Interviewer: How does a small helical binder grip a surface made mostly of loops, where oily rings lie among charges and exposed backbone?

Designer: It has to cover the oily patches while giving partners to the polar groups it buries. Here the target is a RICIN domain-containing protein from Streptomyces. Every structure is predicted, and every verdict on binding comes from computation rather than measurement.

Interviewer: The target sequence is: MKRKNRKKHCMSRLRAKSVVTTAISGLAITMGMITPAAAEPPPSFPVPYANGQSGTCLDWAGGTTVGVWHCNYGADNQAWGAERTSPNTWRFRNQASGACLDWSVETTRVGSWHCNGGLNQDWYVVSNQDDHDAVTYELRNKASGTCLDWSEGANRVGVWHCNGGNNQLWYIPLTP

The starting minibinder is: MKLVDKVMKNDSMEEIIKLLEEVAEATEDEQISKYLRYIVYIFRNNGMKKGKKVARQVLEVLEA

Co-folded model of the target and the binder:
């Protein structure tokens, strides 16, 4: 038994062979996914990302503008798919725009830009799950060396030196 | 038949939600259970068309 309780992270032991097995033959069989037991990669399907301090979601607001906004579950402009670009880096594509989370070398701002394979659109991802049930992600830009950061005072998303603060930790909010 | 196929071929939102909730409750992997409940939430709050879009995106990956 690896699943101790709901508050603590439990590595699954998805064994749908009890009551449900006969009804749901396709359940979890594709989840050979339990294989990355040490780290939780961001999912490749589009999901929202909420800031650990603000509780609001990473949001494409049109054009090049990315910020945070009240989480509107189901909204494509708040849904981001992670595409692996190297063993430990990912790009994040917005479902609505088709464009990537981008740190602009020229302006030093975080925004949205056509996905172009640039280092400024590559993010190292470190996941953490400890006494809290939610997996959190730190996103460090490969070009800037700094972390995706929500600035409370400005209510803006940018980058900042990585400091482990809740405003630099992002999680996938499943429901309100 | 895969779960995604059962969802896509079903024309009843109530039956789809019931199926997904049963699978979520039976699944030992808490993260998978949470993704299934996320799909249920989308069906309930955003309707059949959006629910099926999200379900396809999620379940195709989970069942790959």
């Amino acid at each position: 038994m690896k699943r101790k309780n709901r508050k603590k992270h439990c590595m699954s032991r998805l064994r749908a062979k009890s009551v449900v097995t006969t009804a749901i033959s396709g359940l979890a069989i594709t989840m050979g996914m339990i294989t990355p037991a040490a780290a939780e990669p961001p999912p490749s399907f589009p999901v929202p990302y909420a800031n650990g301090q603000s509780g609001t979601c990473l949001d494409w607001a049109g054009g090049t503008t990315v910020g945070v906004w009240h989480c509107n579950y189901g909204a494509d402009n708040q849904a981001w798919g992670a595409e692996r670009t190297s063993p430990n880096t990912w790009r994040f594509r917005n479902q609505a725009s088709g464009a990537c989370l981008d740190w602009s070398v020229e302006t030093t701002r975080v925004g949205s830009w056509h996905c172009n394979g640039g280092l400024n659109q590559d993010w190292y991802v470190v996941s953490n799950q400890d006494d809290h049930d939610a997996v959190t992600y730190e996103l460090r830009n490969k070009a800037s060396g700094t972390c995706l950061d929500w600035s409370e005072g400005a209510n803006r998303v940018g980058v900042w030196h990585c400091n482990g603060g809740n405003n630099q930790l992002w999680y996938i909010p499943l429901t309100p | 038949m895969k779960l995604v196929d059962k969802v896509m071929k079903n024309d009843s939102m109530e039956e789809i939600i019931k199926l997904l909730e049963e699978v979520a409750e039976a699944t030992e992997d808490e993260q998978i259970s949470k993704y299934l409940r996320y799909i249920v939430y989308i069906f309930r709050n955003n309707g059949m068309k959006k629910g099926k879009k999200v379900a396809r995106q999620v379940l195709e990956v989970l069942e790959a």

Each mutant is compared with the parent, the best design so far. What happens with T27I, Q31N and K34R? Binder T27 has no steady contact, Q31 grazes target E40, and K34 rests on target L174.

Designer: This mutant is predicted to bind more tightly and becomes the parent. In a shifted pose, I27 meets target L14, N31 hydrogen-bonds to target E40 and Q129, and R34 keeps L174 while bonding to the backbone of target H132 and D133. Added oily contact and hydrogen bonds may both help, but no swap is isolated.

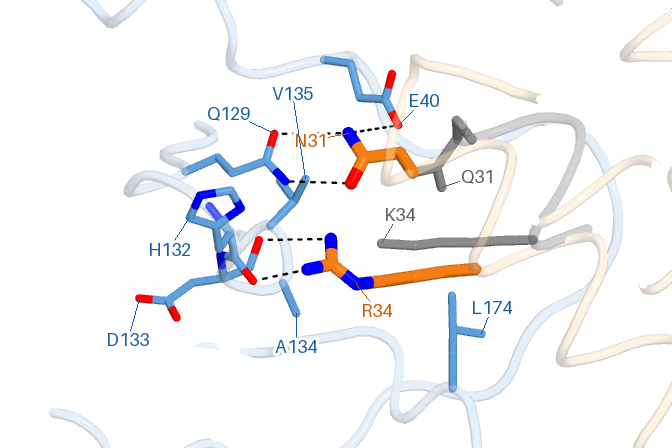
K34R and Q31N near target E40, Q129, H132, D133 and L174, with old side chains gray, new ones orange and target residues blue. The close-ups each come from a single predicted structure, whose polar contacts are dashed; only those that persist from model to model count as bonds in the text.

Interviewer: What about E28D, N31W and I42L? Binder E28 touches target A16, N31 bonds to target E40 and Q129, and I42 lies against target Y73.

Designer: It ranks far lower, and no reliable complex emerges. Tryptophan probably cannot reproduce asparagine's compact hydrogen bonding, though the other swaps could also matter.

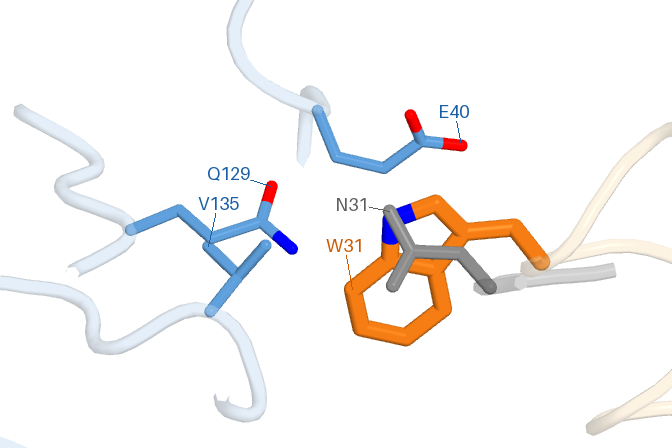
N31W with target E40, Q129 and V135.

Interviewer: And R37H with Q57S? Binder R37 skims target T175, while Q57 sits on target P46.

Designer: The pair is predicted to bind more weakly. H37 reaches target P176, but binder Y41 loses that contact, and S57 hardly reaches P46. Serine may be too short to cover the proline.

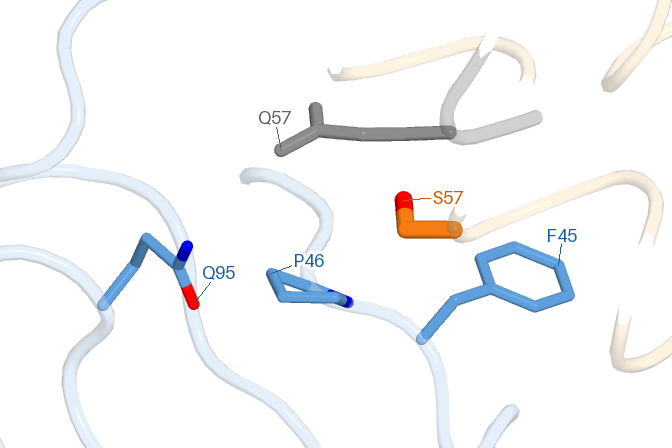
Q57S with target F45, P46 and Q95.

Interviewer: How do L3F, I42L and L62I fare? Binder L3 has no regular partner, I42 touches target Y73, and L62 touches target F45.

Designer: They rank much lower. F3 gains nothing, L42 only brushes Y73, and I62 lets go of F45. Leucine and isoleucine are equally oily but branch differently, so shape may matter against these rings.

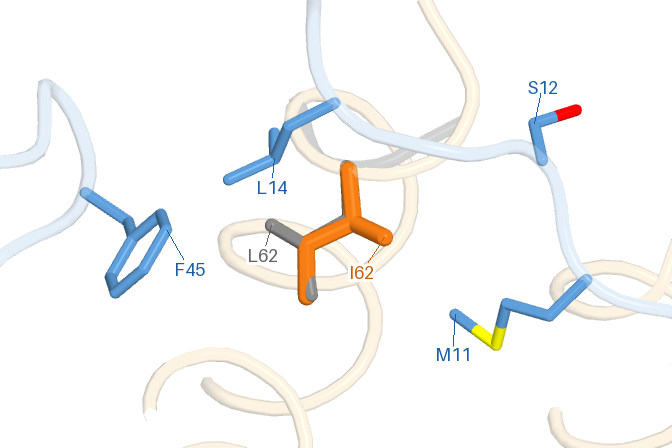
L62I near target L14 and F45, with the old binder laid onto the new pose.

Interviewer: Take Q57L alone, replacing the glutamine on target P46.

Designer: That mutant is predicted to bind far more weakly. L57 still touches P46, but the pose moves, and binder E30 loses its hydrogen bond to target H132. The local contacts don't explain so large a drop.

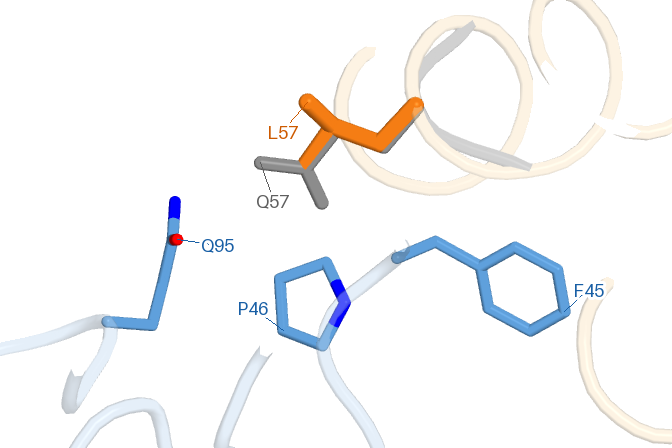
Q57L near target F45, P46 and Q95, with the old binder laid onto the new pose.

Interviewer: What of D29L, R34L and L62E? Binder D29 sits near the like charge of target E40, R34 bonds to target backbone, and L62 touches target F45.

Designer: The ranking is far lower, with no trustworthy pose. Any relief of repulsion is probably outweighed by losing arginine's hydrogen bonds or putting a charge beside phenylalanine.

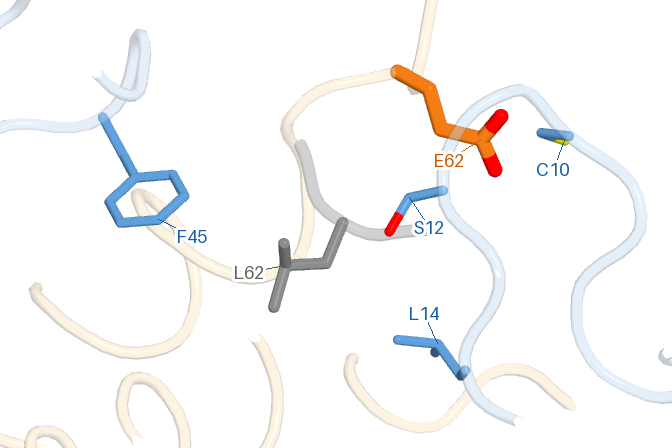
L62E near target L14 and F45, with the mutant laid onto the parent's pose.

Interviewer: Consider E30D, Q57R and L62M. Binder E30 bonds to target H132, while Q57 and L62 cover target P46 and F45.

Designer: Together they are predicted to bind much more weakly. The model cannot place the binder confidently, so it is unclear which altered contact is responsible.

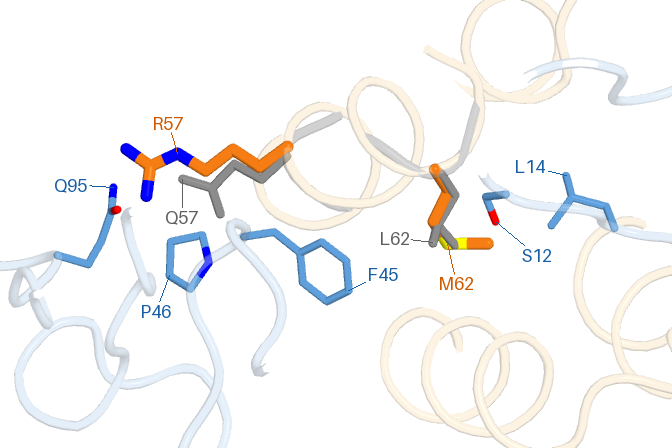
Q57R and L62M near target L14, F45 and P46, with the mutant laid onto the parent's pose.

Interviewer: Suppose Q57L comes with E28Y and I32Y. Binder Q57 touches target P46, E28 touches A16, and I32 grazes R13 and L14.

Designer: This ranks far lower. Neither tyrosine finds a lasting partner, and L57 stays on P46. Q57L is costly alone, so the tyrosines need not be the cause.

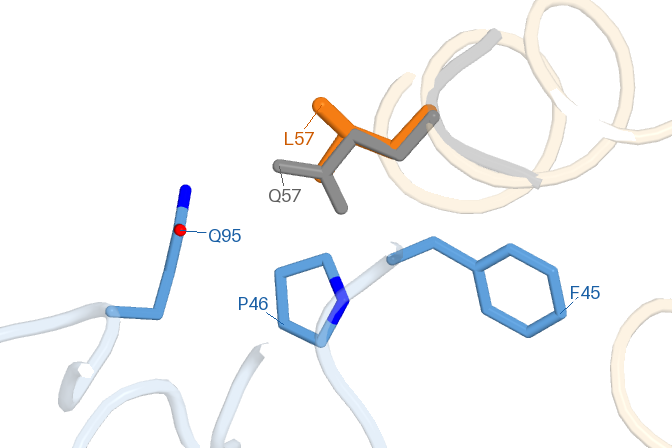
Q57L with target F45, P46 and Q95.

Interviewer: What does Y41L do? That binder tyrosine lies against target Y73 and P176.

Designer: It ranks higher and becomes the parent. L41 keeps Y73, and as the pose shifts, binder D29 forms a salt bridge with target R13 and binder L62 reaches target L14. A smaller oily side chain may let the whole binder settle more snugly.

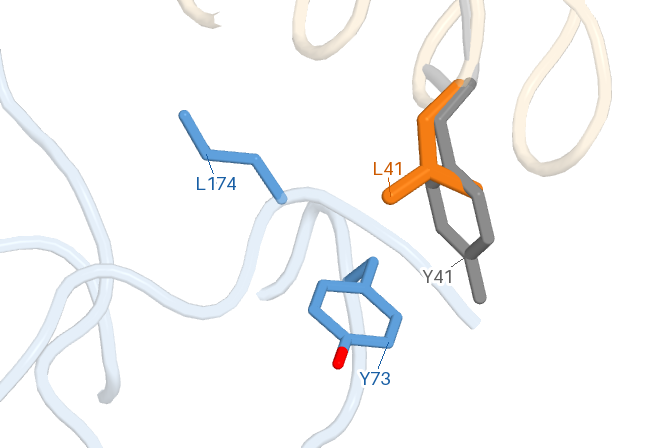
Y41L near target Y73 and L174, with the old binder laid onto the new pose.

Interviewer: How about D29A and K50L? Binder D29 has that salt bridge, and K50 pairs with target D76 and bonds to the backbone of target G74.

Designer: The mutant is predicted to bind far more weakly. A29 makes no steady contact, and L50 merely touches G74. Binder R34 and Y35 gain polar contacts with target E40, but these apparently cannot replace the lost charge pairs.

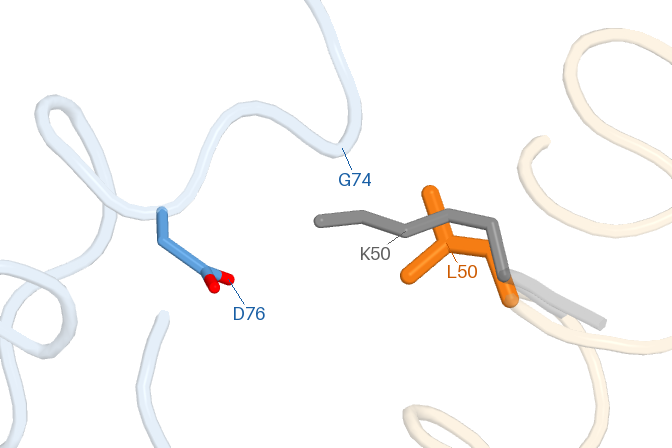
K50L with target G74 and D76.

Interviewer: And L41E with V61A? Binder L41 rests on target Y73, and V61 on target F45.

Designer: That ranks much lower. E41 leaves Y73, A61 still touches F45, and binder D29 loses its salt bridge. A carboxylate probably suits the ring poorly, and alanine offers less oily surface.

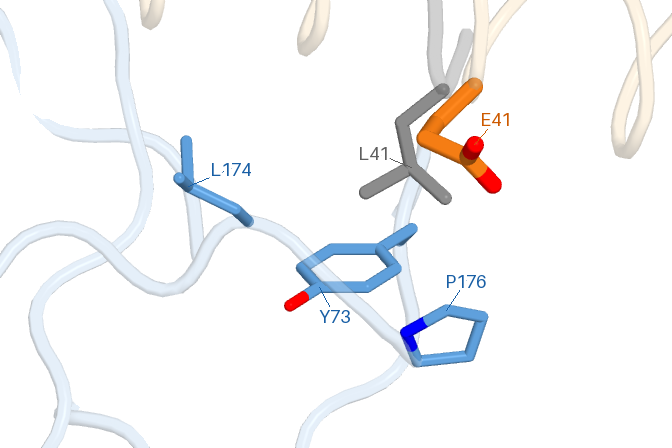
L41E with target Y73, L174 and P176.

Interviewer: What happens with I27M, Y35F and L62D? Binder I27 touches target L14, Y35 touches P43, F45 and L174, and L62 spans L14 and F45.

Designer: The design is predicted to bind much more weakly, and its placement is uncertain. Aspartate between oily residues is a likely problem, so this says little about tyrosine's hydroxyl.

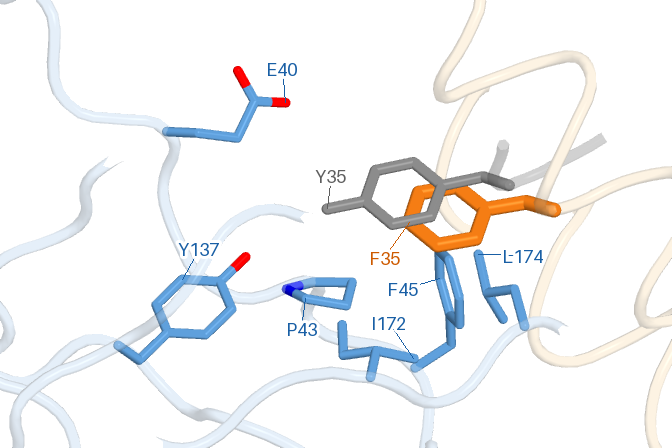
Y35F with target E40, P43, F45 and L174.

Interviewer: What about V23Y, Y35L and K50I? Binder V23 has no stable target contact, Y35 covers the patch around target F45, and K50 holds target G74 and D76.

Designer: It ranks far lower, without a dependable pose. Isoleucine cannot make lysine's polar bonds, and leucine lacks tyrosine's broad face. Either loss could contribute.

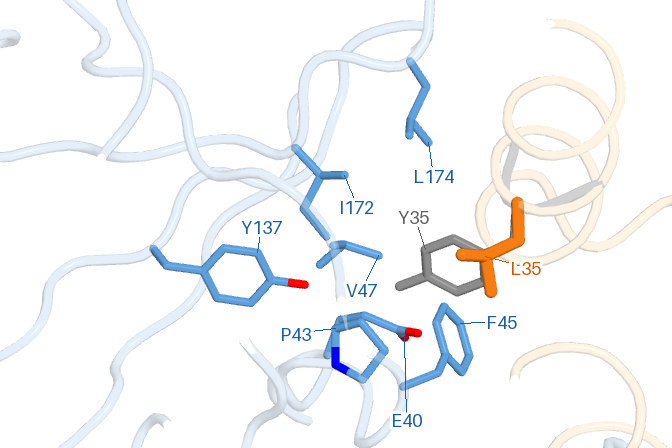
Y35L near target P43, F45 and L174, with the mutant laid onto the parent's pose.

Interviewer: Take E30P and I32T. In this parent, binder E30 only brushes target H132, and I32 lies against target R13 and L14.

Designer: This mutant is predicted to bind more tightly and takes over as parent. T32 hydrogen-bonds to R13, including its backbone, and binder Y38 gains target V47, though Y35 loses L174. P30 has no steady contact but may stiffen the start of the third helix. The credit cannot be divided.

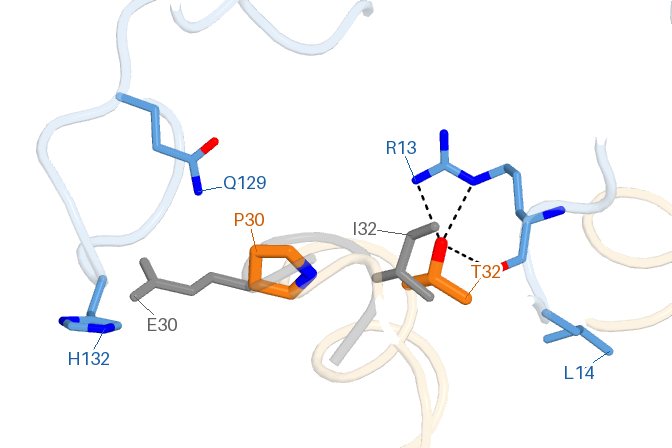
I32T and E30P with target R13, L14, Q129 and H132.

Interviewer: And Y35L by itself? The binder tyrosine now touches target P43 and F45.

Designer: It ranks far lower. L35 keeps F45 but loses P43, and binder L62 slips off F45. The ring probably bridges the two target residues in a way leucine cannot.

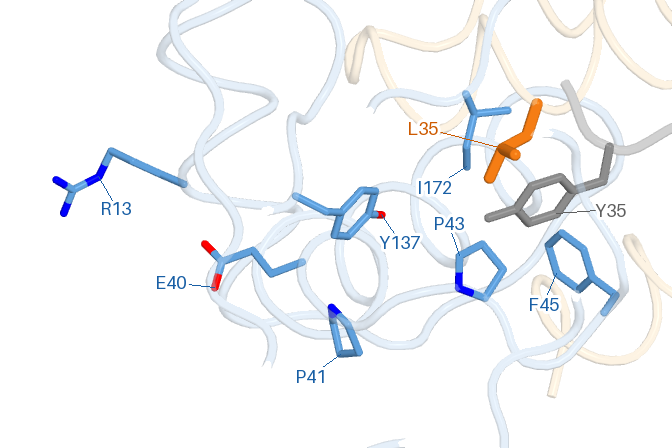
Y35L with target E40, P43 and F45.

Interviewer: How do E28Q and Q57F fare? Binder E28 lies along target R15 and K17, bonding backbone to backbone with R15, and Q57 touches target P46.

Designer: They are predicted to bind far more weakly. Q28 moves to target R3, while F57 touches target P46 and Q95. Removing a negative charge beside basic residues may hurt, and the extra contact at 57 evidently doesn't rescue the pair.

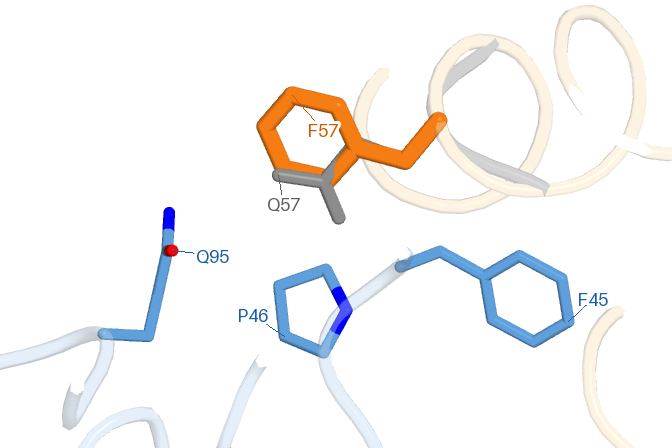
Q57F near target F45, P46 and Q95, with the old binder laid onto the new pose.

Interviewer: What does E28G do to that same glutamate along target R15 and K17?

Designer: It ranks lower. G28 keeps no steady contact, not even the backbone bond. The glutamate side chain may hold the loop in position, whereas glycine loosens it.

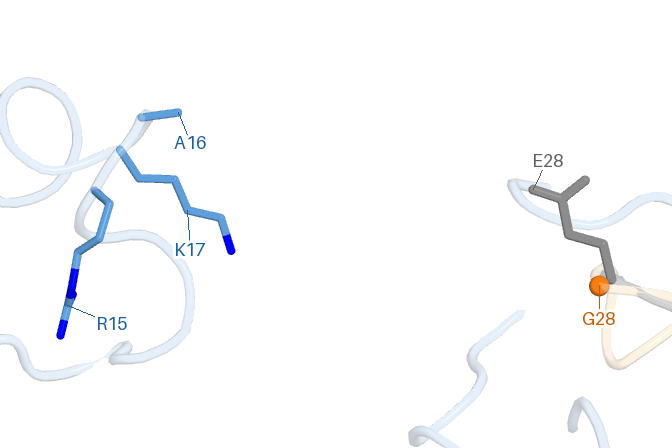
E28G with target R15, A16 and K17.

Interviewer: Which design comes out best overall?

Designer: The one carrying T27I, Q31N, K34R, Y41L, E30P and I32T. It ranks far higher than the start, and its interface is predicted with confidence. Its sequence is: MKLVDKVMKNDSMEEIIKLLEEVAEAIEDPNTSRYLRYIVLIFRNNGMKKGKKVARQVLEVLEA

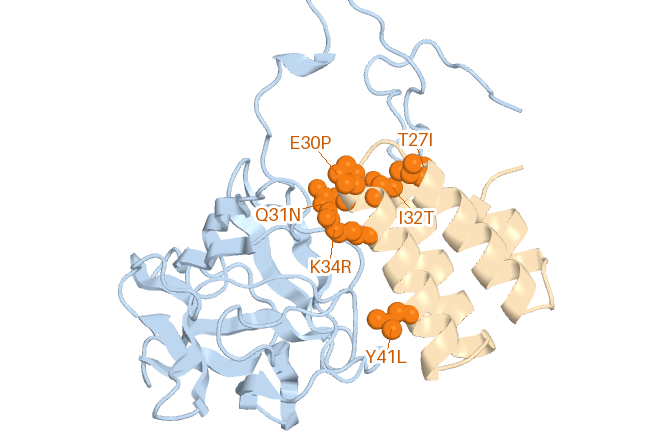
The whole final complex, with the target pale blue, the binder pale orange and side chains that differ from the start as orange spheres.

Interviewer: So what does this target want from a binder?

Designer: The predictions favor an oily center with polar anchors around it. Target F45 is covered by binder Y35, V58, V61 and L62, with the ring at 35 also reaching P43. Binder Y38 covers target V47, P48 and L174. Target Y73 takes binder I42 and a leucine, preferred over tyrosine, at 41. Target L14 takes binder I27 and L62.

Around that center, the favored design sets acidic E28 and D29 beside target R15, K17 and R13, and basic K50 and K53 beside target D76. Small polar side chains, N31 and T32, bond to target E40, Q129 and R13, while R34 and N46 bond to target backbone.

The clearest things to avoid are leucine at binder 35 or 57 and glycine at 28, each predicted to weaken binding alone. Every mutant that replaces Q57 ranks lower, although the contacts don't settle why. From combined swaps, and so less certainly, the predictions also disfavor acids at 41 or 62, bulk at 31, and oily replacements for R34 or K50.